User: How does a binder grip a site where leucines, prolines and a tryptophan lie among charged side chains? The target is an archaeal ArsR family transcriptional regulator, and the binder is a 94-residue minibinder.

Target: MSANASQNTQEQSDRWDPVRELPPSAKLVAKELDHNDRLTQTELAEATLLSTRTIRQAVSRLEAVGAVESRVSFRDARKQLYTLSL

Starting design: SKEEYEERIEAIAKKVKENPELLKNDPIREEIIEAVEKAKSPKEVEAALELYEIYLKHIKNPEEAEEFREAVEENPGKYEKVAKNFVAALKIAR

Backbone model:
């Protein structure tokens, strides 16, 4: 019943709150997915100028806080496509 | 002019090197000093200082500073772009 009643707490209800305590790499990845949905880790590394190792860590942190979801790529089942879930 | 431009870069770099207290006593101080010394334009110096000021307000630990250093090392010649990326990241969820 009160799912929408909490809109008046906007001063603390930033959509980015789940990533507030995450490292800059995770924040960069989240922002990139907000701009370009459905990216692979390689595409994220190219877009952010971060190493693929850093991208793997960032995606893992984002998944842990529920900010990102992964799906298997239809074109290549060995690849994951990441989507912002904020 | 080119001469005014180069003089401004040198003045900013000198000011930072002579006044390390501007960078406070934190673990990325040396990375910021190095970034200012390697900057090829006033925009790069301003980006480095802006990042540092945002860092002082938002970065909680040296591991986060290491991410900036690594990105600069992995992208030679792209300091301004890397710095702009990090400034943008540090501004979300302030």
């Amino acid at each position: 019943m009160s799912a929408n009643a909490s809109q008046n707490t906007q001063e603390q209800s930033d959509r980015w709150d789940p990533v507030r305590e995450l490292p800059p790499s995770a924040k960069l990845v989240a922002k990139e997915l907000d701009h370009n949905d459905r990216l692979t880790q390689t595409e994220l590394a190219e877009a952010t100028l971060l190493s693929t190792r850093t991208i793997r860590q960032a995606v893992s942190r984002l998944e842990a806080v529920g900010a990102v979801e992964s799906r298997v790529s239809f074109r290549d089942a060995r690849k994951q496509l990441y989507t912002l879930s904020l | 002019s080119k001469e005014e431009y180069e003089e401004r870069i040198e003045a900013i770099a000198k000011k930072v090197k002579e006044n390390p207290e501007l960078l406070k006593n934190d673990p990325i101080r040396e990375e910021i000093i190095e970034a200012v010394e390697k900057a090829k334009s006033p925009k790069e110096v301003e980006a480095a200082l802006e990042l540092y000021e945002i860092y002082l307000k938002h970065i909680k630990n040296p591991e986060e500073a290491e991410e900036f250093r690594e990105a600069v090392e992995e992208n030679p010649g792209k300091y301004e772009k890397v710095a702009k990326n990090f400034v943008a990241a540090l501004k979300i969820a302030r």

Advisor: It has to cover the nonpolar surface while giving nearby polar groups partners. Binder helix 5 lies against target P24 and L28, its tail reaches target W16 and R20, and helix 4 offers glutamates to target S25 and R53. All structures and outcomes here are computed, not measured.

User: Is predicted binding tighter or looser after the binder edits A71->P + A93->E?

Advisor: Far looser, in the prediction. Binder A71 grazes target L49 and L50, while tail residue A93 rests against target W16 and R20. The candidate has no reliable pose. Proline may disrupt helix 4, or glutamate may crowd the tail's site, but the pair cannot show which.

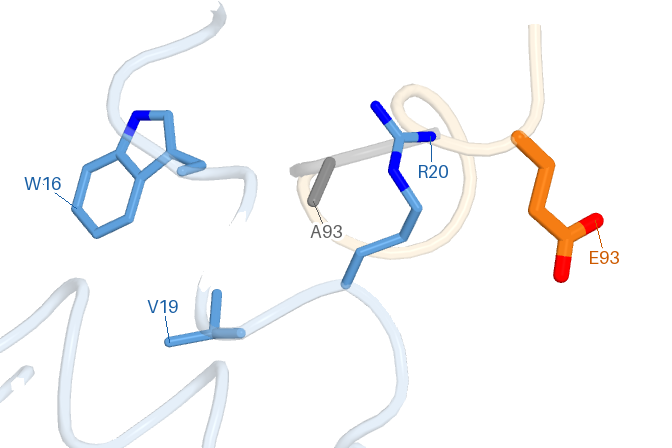
A93->E is overlaid on the earlier pose near target W16, V19 and R20, with the old side chain gray, the new orange and the target's residues blue. Each close-up shows one of several predicted models, with close polar atoms joined by dashes; the text follows the consensus of the predictions, so the two can differ.

User: Does E31->A + K81->R enhance predicted affinity over the working design?

Advisor: No, predicted affinity is greatly diminished. Binder E31, in helix 2, has no steady target contact, whereas K81, in helix 5, leans on target L49. No dependable complex emerges. Arginine's broader tip might fit poorly, or losing the glutamate might unsettle the binder.

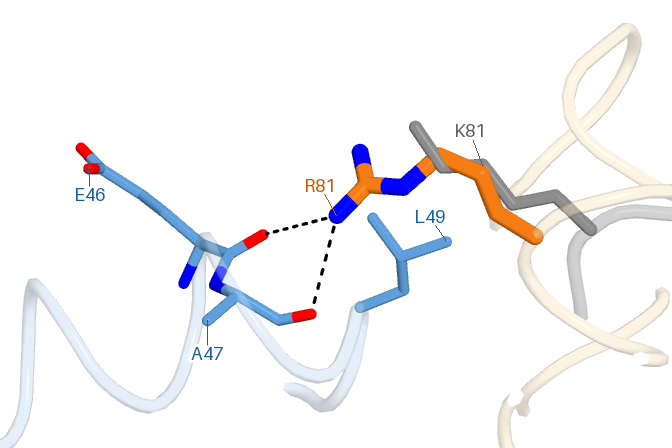
K81->R is shown with target E46, A47 and L49.

User: True or false: I92->V changes modelled binding very little.

Advisor: False; modelled binding deteriorates sharply, so the start remains the working design. Binder I92, in the tail, touches target W16, K27 and K31. Valine is only one carbon smaller, yet the pose becomes uncertain, an effect these contacts alone don't explain.

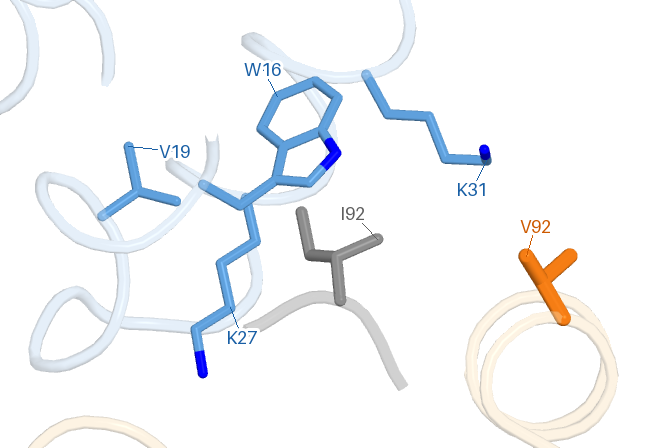
I92->V is overlaid on the earlier pose near target W16, K27 and K31.

User: Should I expect tighter or looser binding after E73->K + I92->V?

Advisor: Tighter binding is predicted, and this becomes the working design. Binder V92 keeps target W16 and K31 but loses K27, and binder F86 loses target L28. Position 73, in helix 4, has no steady target contact before or after. Since valine alone fares badly, E73->K makes the difference in this background, perhaps through charge interactions within the binder.

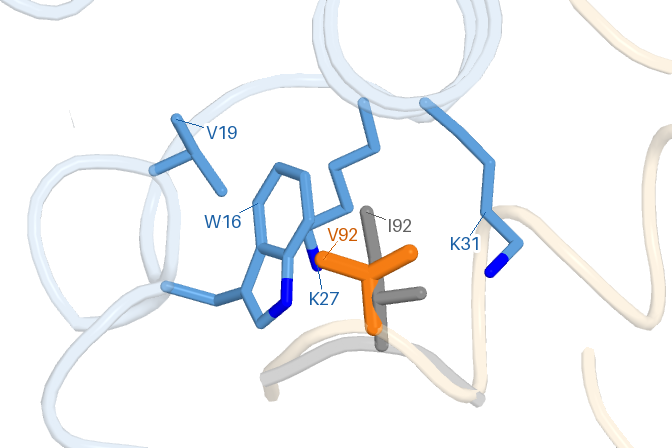
I92->V is shown with target W16, K27 and K31.

User: Does E64->R + A88->E show enhanced computed affinity?

Advisor: No, computed affinity falls steeply. Binder E64, in helix 4, meets target P24, and A88, in helix 5, meets target K31. The candidate cannot be placed with confidence. Both replacements are larger and alter charge, so either could disturb the fit.

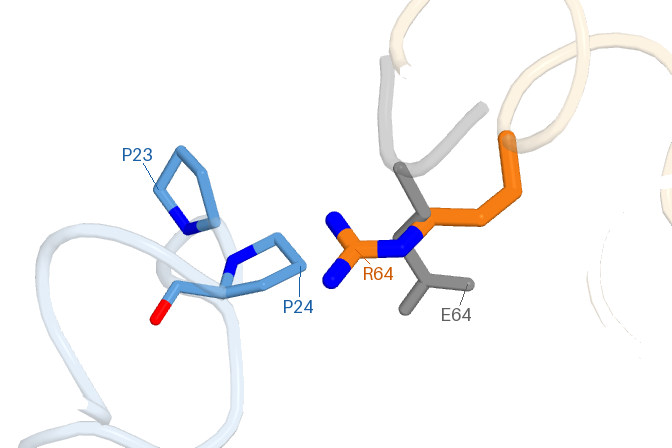
E64->R is overlaid on the earlier pose near target P23 and P24.

User: True or false: K81->E makes little difference to predicted binding.

Advisor: True, the prediction is about the same, and the working design keeps K81. Both side chains lie against target L49, suggesting that this contact uses their carbon stems more than their charges.

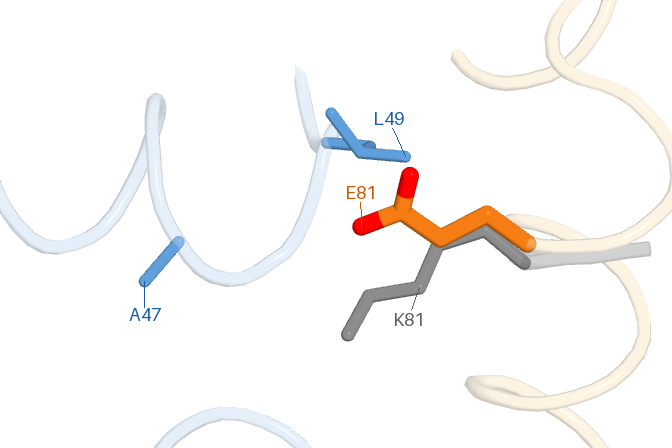
K81->E is shown with target A47 and L49.

User: Tighter or looser in the model after V92->T + R94->I?

Advisor: Much looser in the model. Binder V92 contacts target W16 and K31, while terminal R94 only brushes target R20 and K27. No convincing pose remains. Threonine brings a hydroxyl into a largely nonpolar contact and isoleucine removes a charge; either might be responsible.

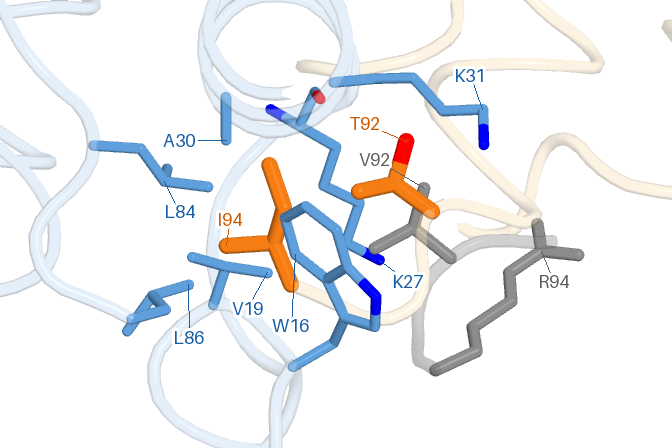
V92->T + R94->I is overlaid on the earlier pose near target W16, K27 and K31.

User: Is affinity expected to rise with E63->D + E67->F?

Advisor: No, it is expected to drop greatly. In helix 4, binder E63 touches target P23 and forms a salt bridge with target R61, while binder E67 hydrogen-bonds to the side chain and backbone of target S25. The new pose is unreliable. Aspartate may be too short for the bridge, and phenylalanine's ring cannot make those hydrogen bonds.

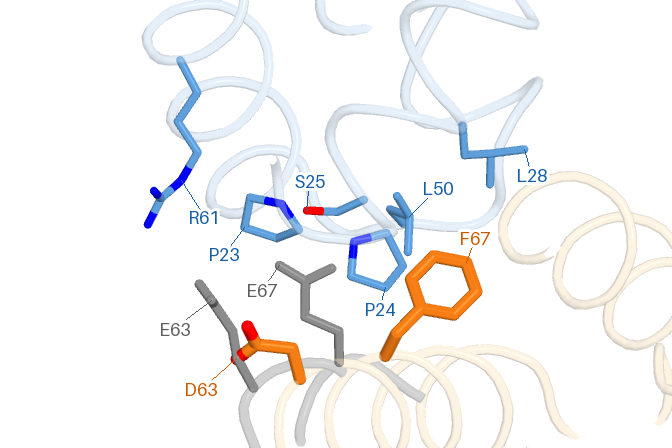
E63->D + E67->F is shown with target P23, S25 and R61.

User: True or false: E63->K + N85->A leaves computed binding nearly unchanged.

Advisor: False; computed binding is far weaker, without a trustworthy pose. Lysine puts a like charge where binder E63 pairs with target R61. In helix 5, binder N85 rests on target L28 and hydrogen-bonds to the backbone of target T48, a bond alanine's side chain cannot make. Either edit could be costly.

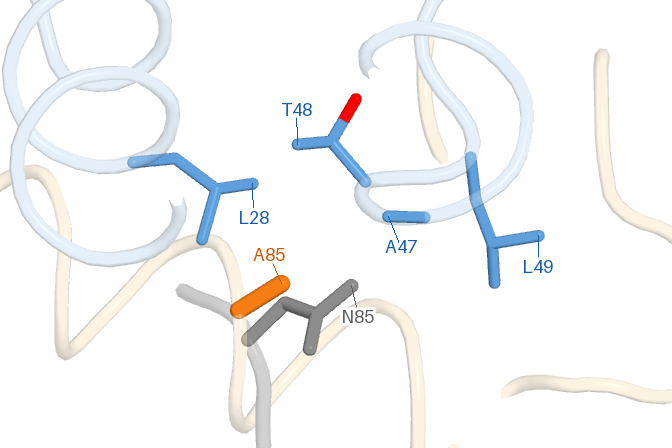
N85->A is overlaid on the earlier pose near target L28, T48 and L49.

User: Is the prediction tighter or looser for E63->A + K81->F?

Advisor: Predicted binding is much looser, and the binder's placement is uncertain. Alanine cannot keep the salt bridge to target R61, and phenylalanine replaces a flexible chain beside target L49 with a rigid ring. Their effects cannot be separated here.

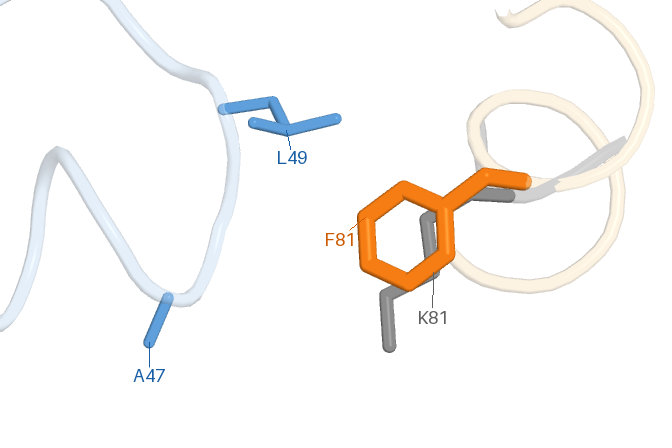
K81->F is shown with target A47 and L49.

User: Does E63->Y + N85->Y enhance modelled affinity?

Advisor: No, modelled affinity is heavily diminished, with no credible pose. Bulky rings replace the binder's partners for target R61 and T48. Each candidate lacking binder E63 fares badly, which hints that its salt bridge matters, though each also carries another edit.

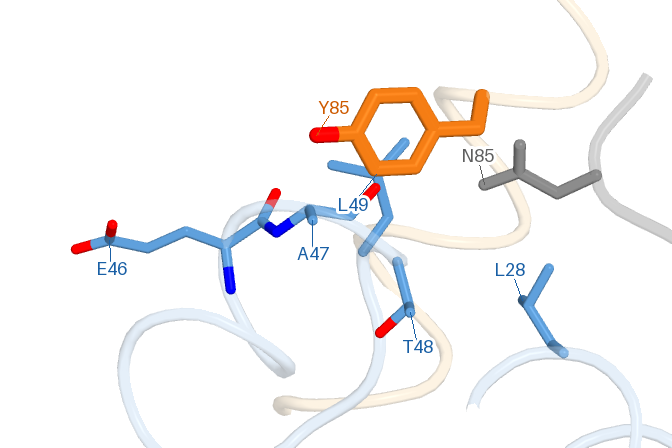
N85->Y is overlaid on the earlier pose near target L28, T48 and L49.

User: True or false: A71->E hardly alters predicted binding.

Advisor: False; predicted binding deteriorates severely. Binder A71 only skims target L50 in the working design, yet glutamate leaves no dependable pose. This spot may need a small, helix-friendly side chain beside the leucine, which would also fit the earlier proline result.

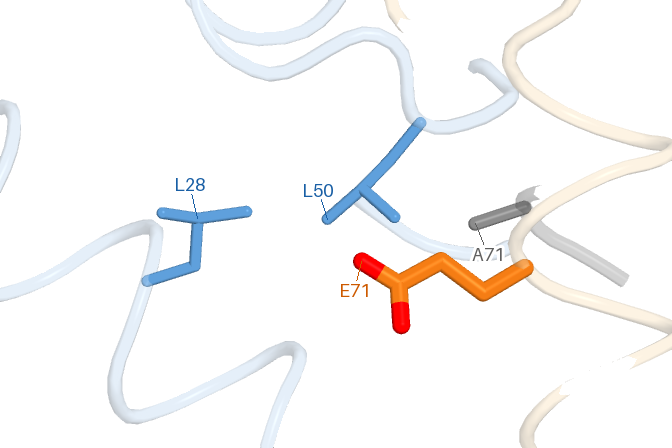
A71->E is overlaid on the earlier pose near target L28 and L50.

User: Tighter or looser computed binding after E67->Q + A89->S?

Advisor: Far looser, as computed. Binder E67 hydrogen-bonds to target S25, and A89, in helix 5, nestles against target K27 and L28. The candidate's contacts are uncertain. Neutral glutamine may accept hydrogen bonds less strongly, or serine's hydroxyl may be buried without a partner.

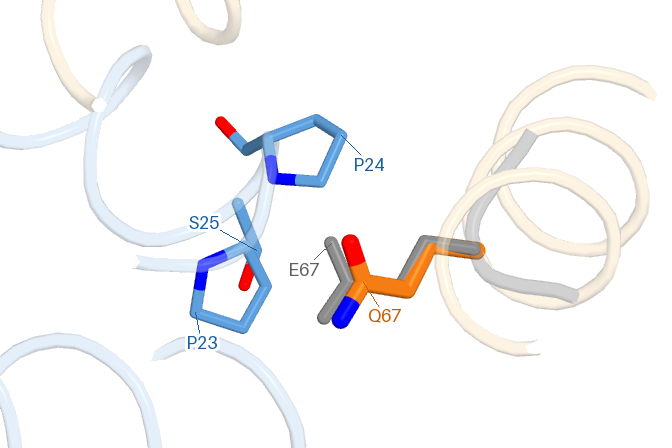
E67->Q is overlaid on the earlier pose near target P23, P24 and S25.

User: Does V87->K enhance predicted affinity over the working design?

Advisor: Yes, predicted affinity is enhanced, and the edit is carried forward. Neither residue at this helix 5 position steadily touches the target, so the effect is probably indirect. Binder E64 gains contact with target P23, E67 with target T54, and V82 with target L49. Meanwhile, binder E63 leaves target P23, and E67 keeps only its side-chain hydrogen bond at target S25.

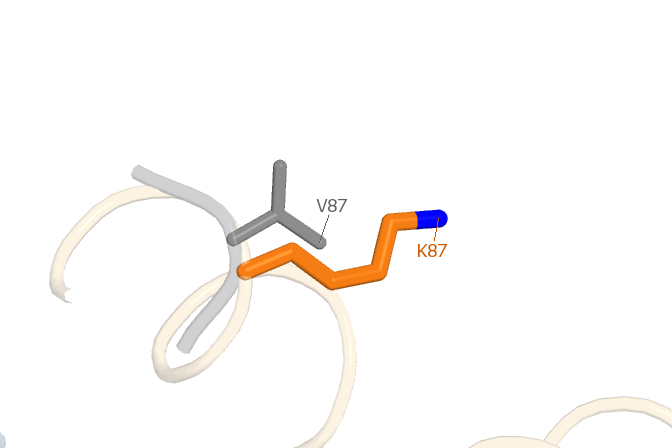
V87->K is shown, with no target residue close enough to draw.

User: True or false: N61->S changes modelled binding very little.

Advisor: False; modelled binding worsens greatly. Binder N61 sits in a loop without lasting target contact, yet the candidate has no reliable pose. The contacts don't explain this, though asparagine might help shape the loop before helix 4.

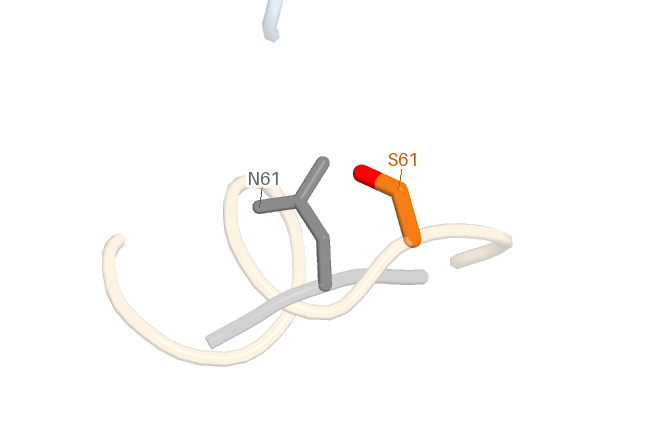
N61->S is shown, with no target residue within drawing range.

User: Is binding predicted to be tighter or looser after E31->D + V72->I?

Advisor: Tighter, by prediction, and both edits join the working design. Binder positions 31, in helix 2, and 72, in helix 4, have no steady target contact before or after, and binder K78 loses its contact with target L49. That doesn't account for the gain. Internal packing may change, but neither edit can be credited alone.

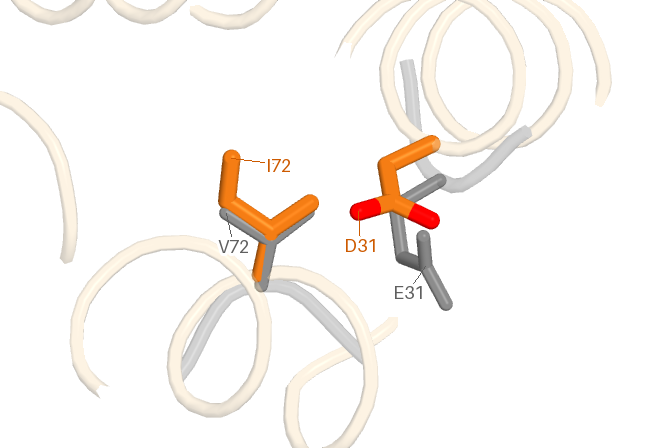
E31->D + V72->I is shown, with no target residue near enough to include.

User: Which design is best overall?

Advisor: The one carrying E31->D + V72->I + E73->K + V87->K + I92->V. It is predicted to bind far better than the start, with a confidently modelled interface.

Final design: SKEEYEERIEAIAKKVKENPELLKNDPIREDIIEAVEKAKSPKEVEAALELYEIYLKHIKNPEEAEEFREAIKENPGKYEKVAKNFKAALKVAR

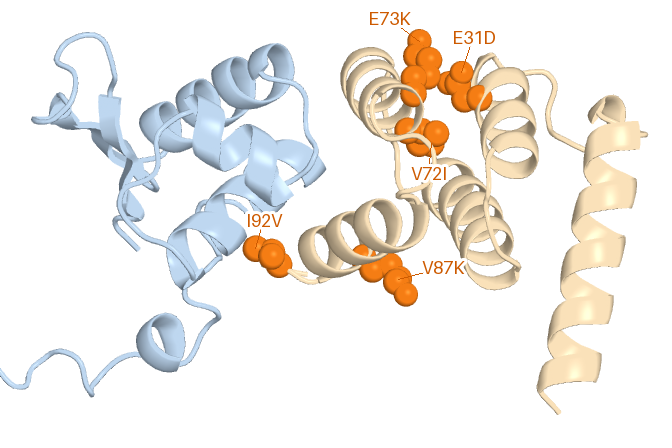
The whole final complex shows the target in pale blue, the binder in pale orange and side chains that differ from the start as orange spheres.

User: What does this target want from a binder?

Advisor: The predictions favor an acidic helix 4, with binder E63 pairing with target R61, E66 and E70 with target R53, and E67 hydrogen-bonding to target S25. Binder N75 and N85 supply amides for the backbone of target L49 and T48. Nonpolar binder F86, A89 and L90 cover target P24, while V92 and A93 meet target W16. Binder position 81 accepts lysine or glutamate against target L49.

They disfavor glutamate at binder 71, serine at 61, and valine at 92 without K73. Less certainly, because those edits come in pairs, they argue against replacing binder E63, E67 or N85, or putting polar side chains at 88, 89 and 93. They favor preserving that contact face while adjusting positions outside it, as with the lysines at binder 73 and 87.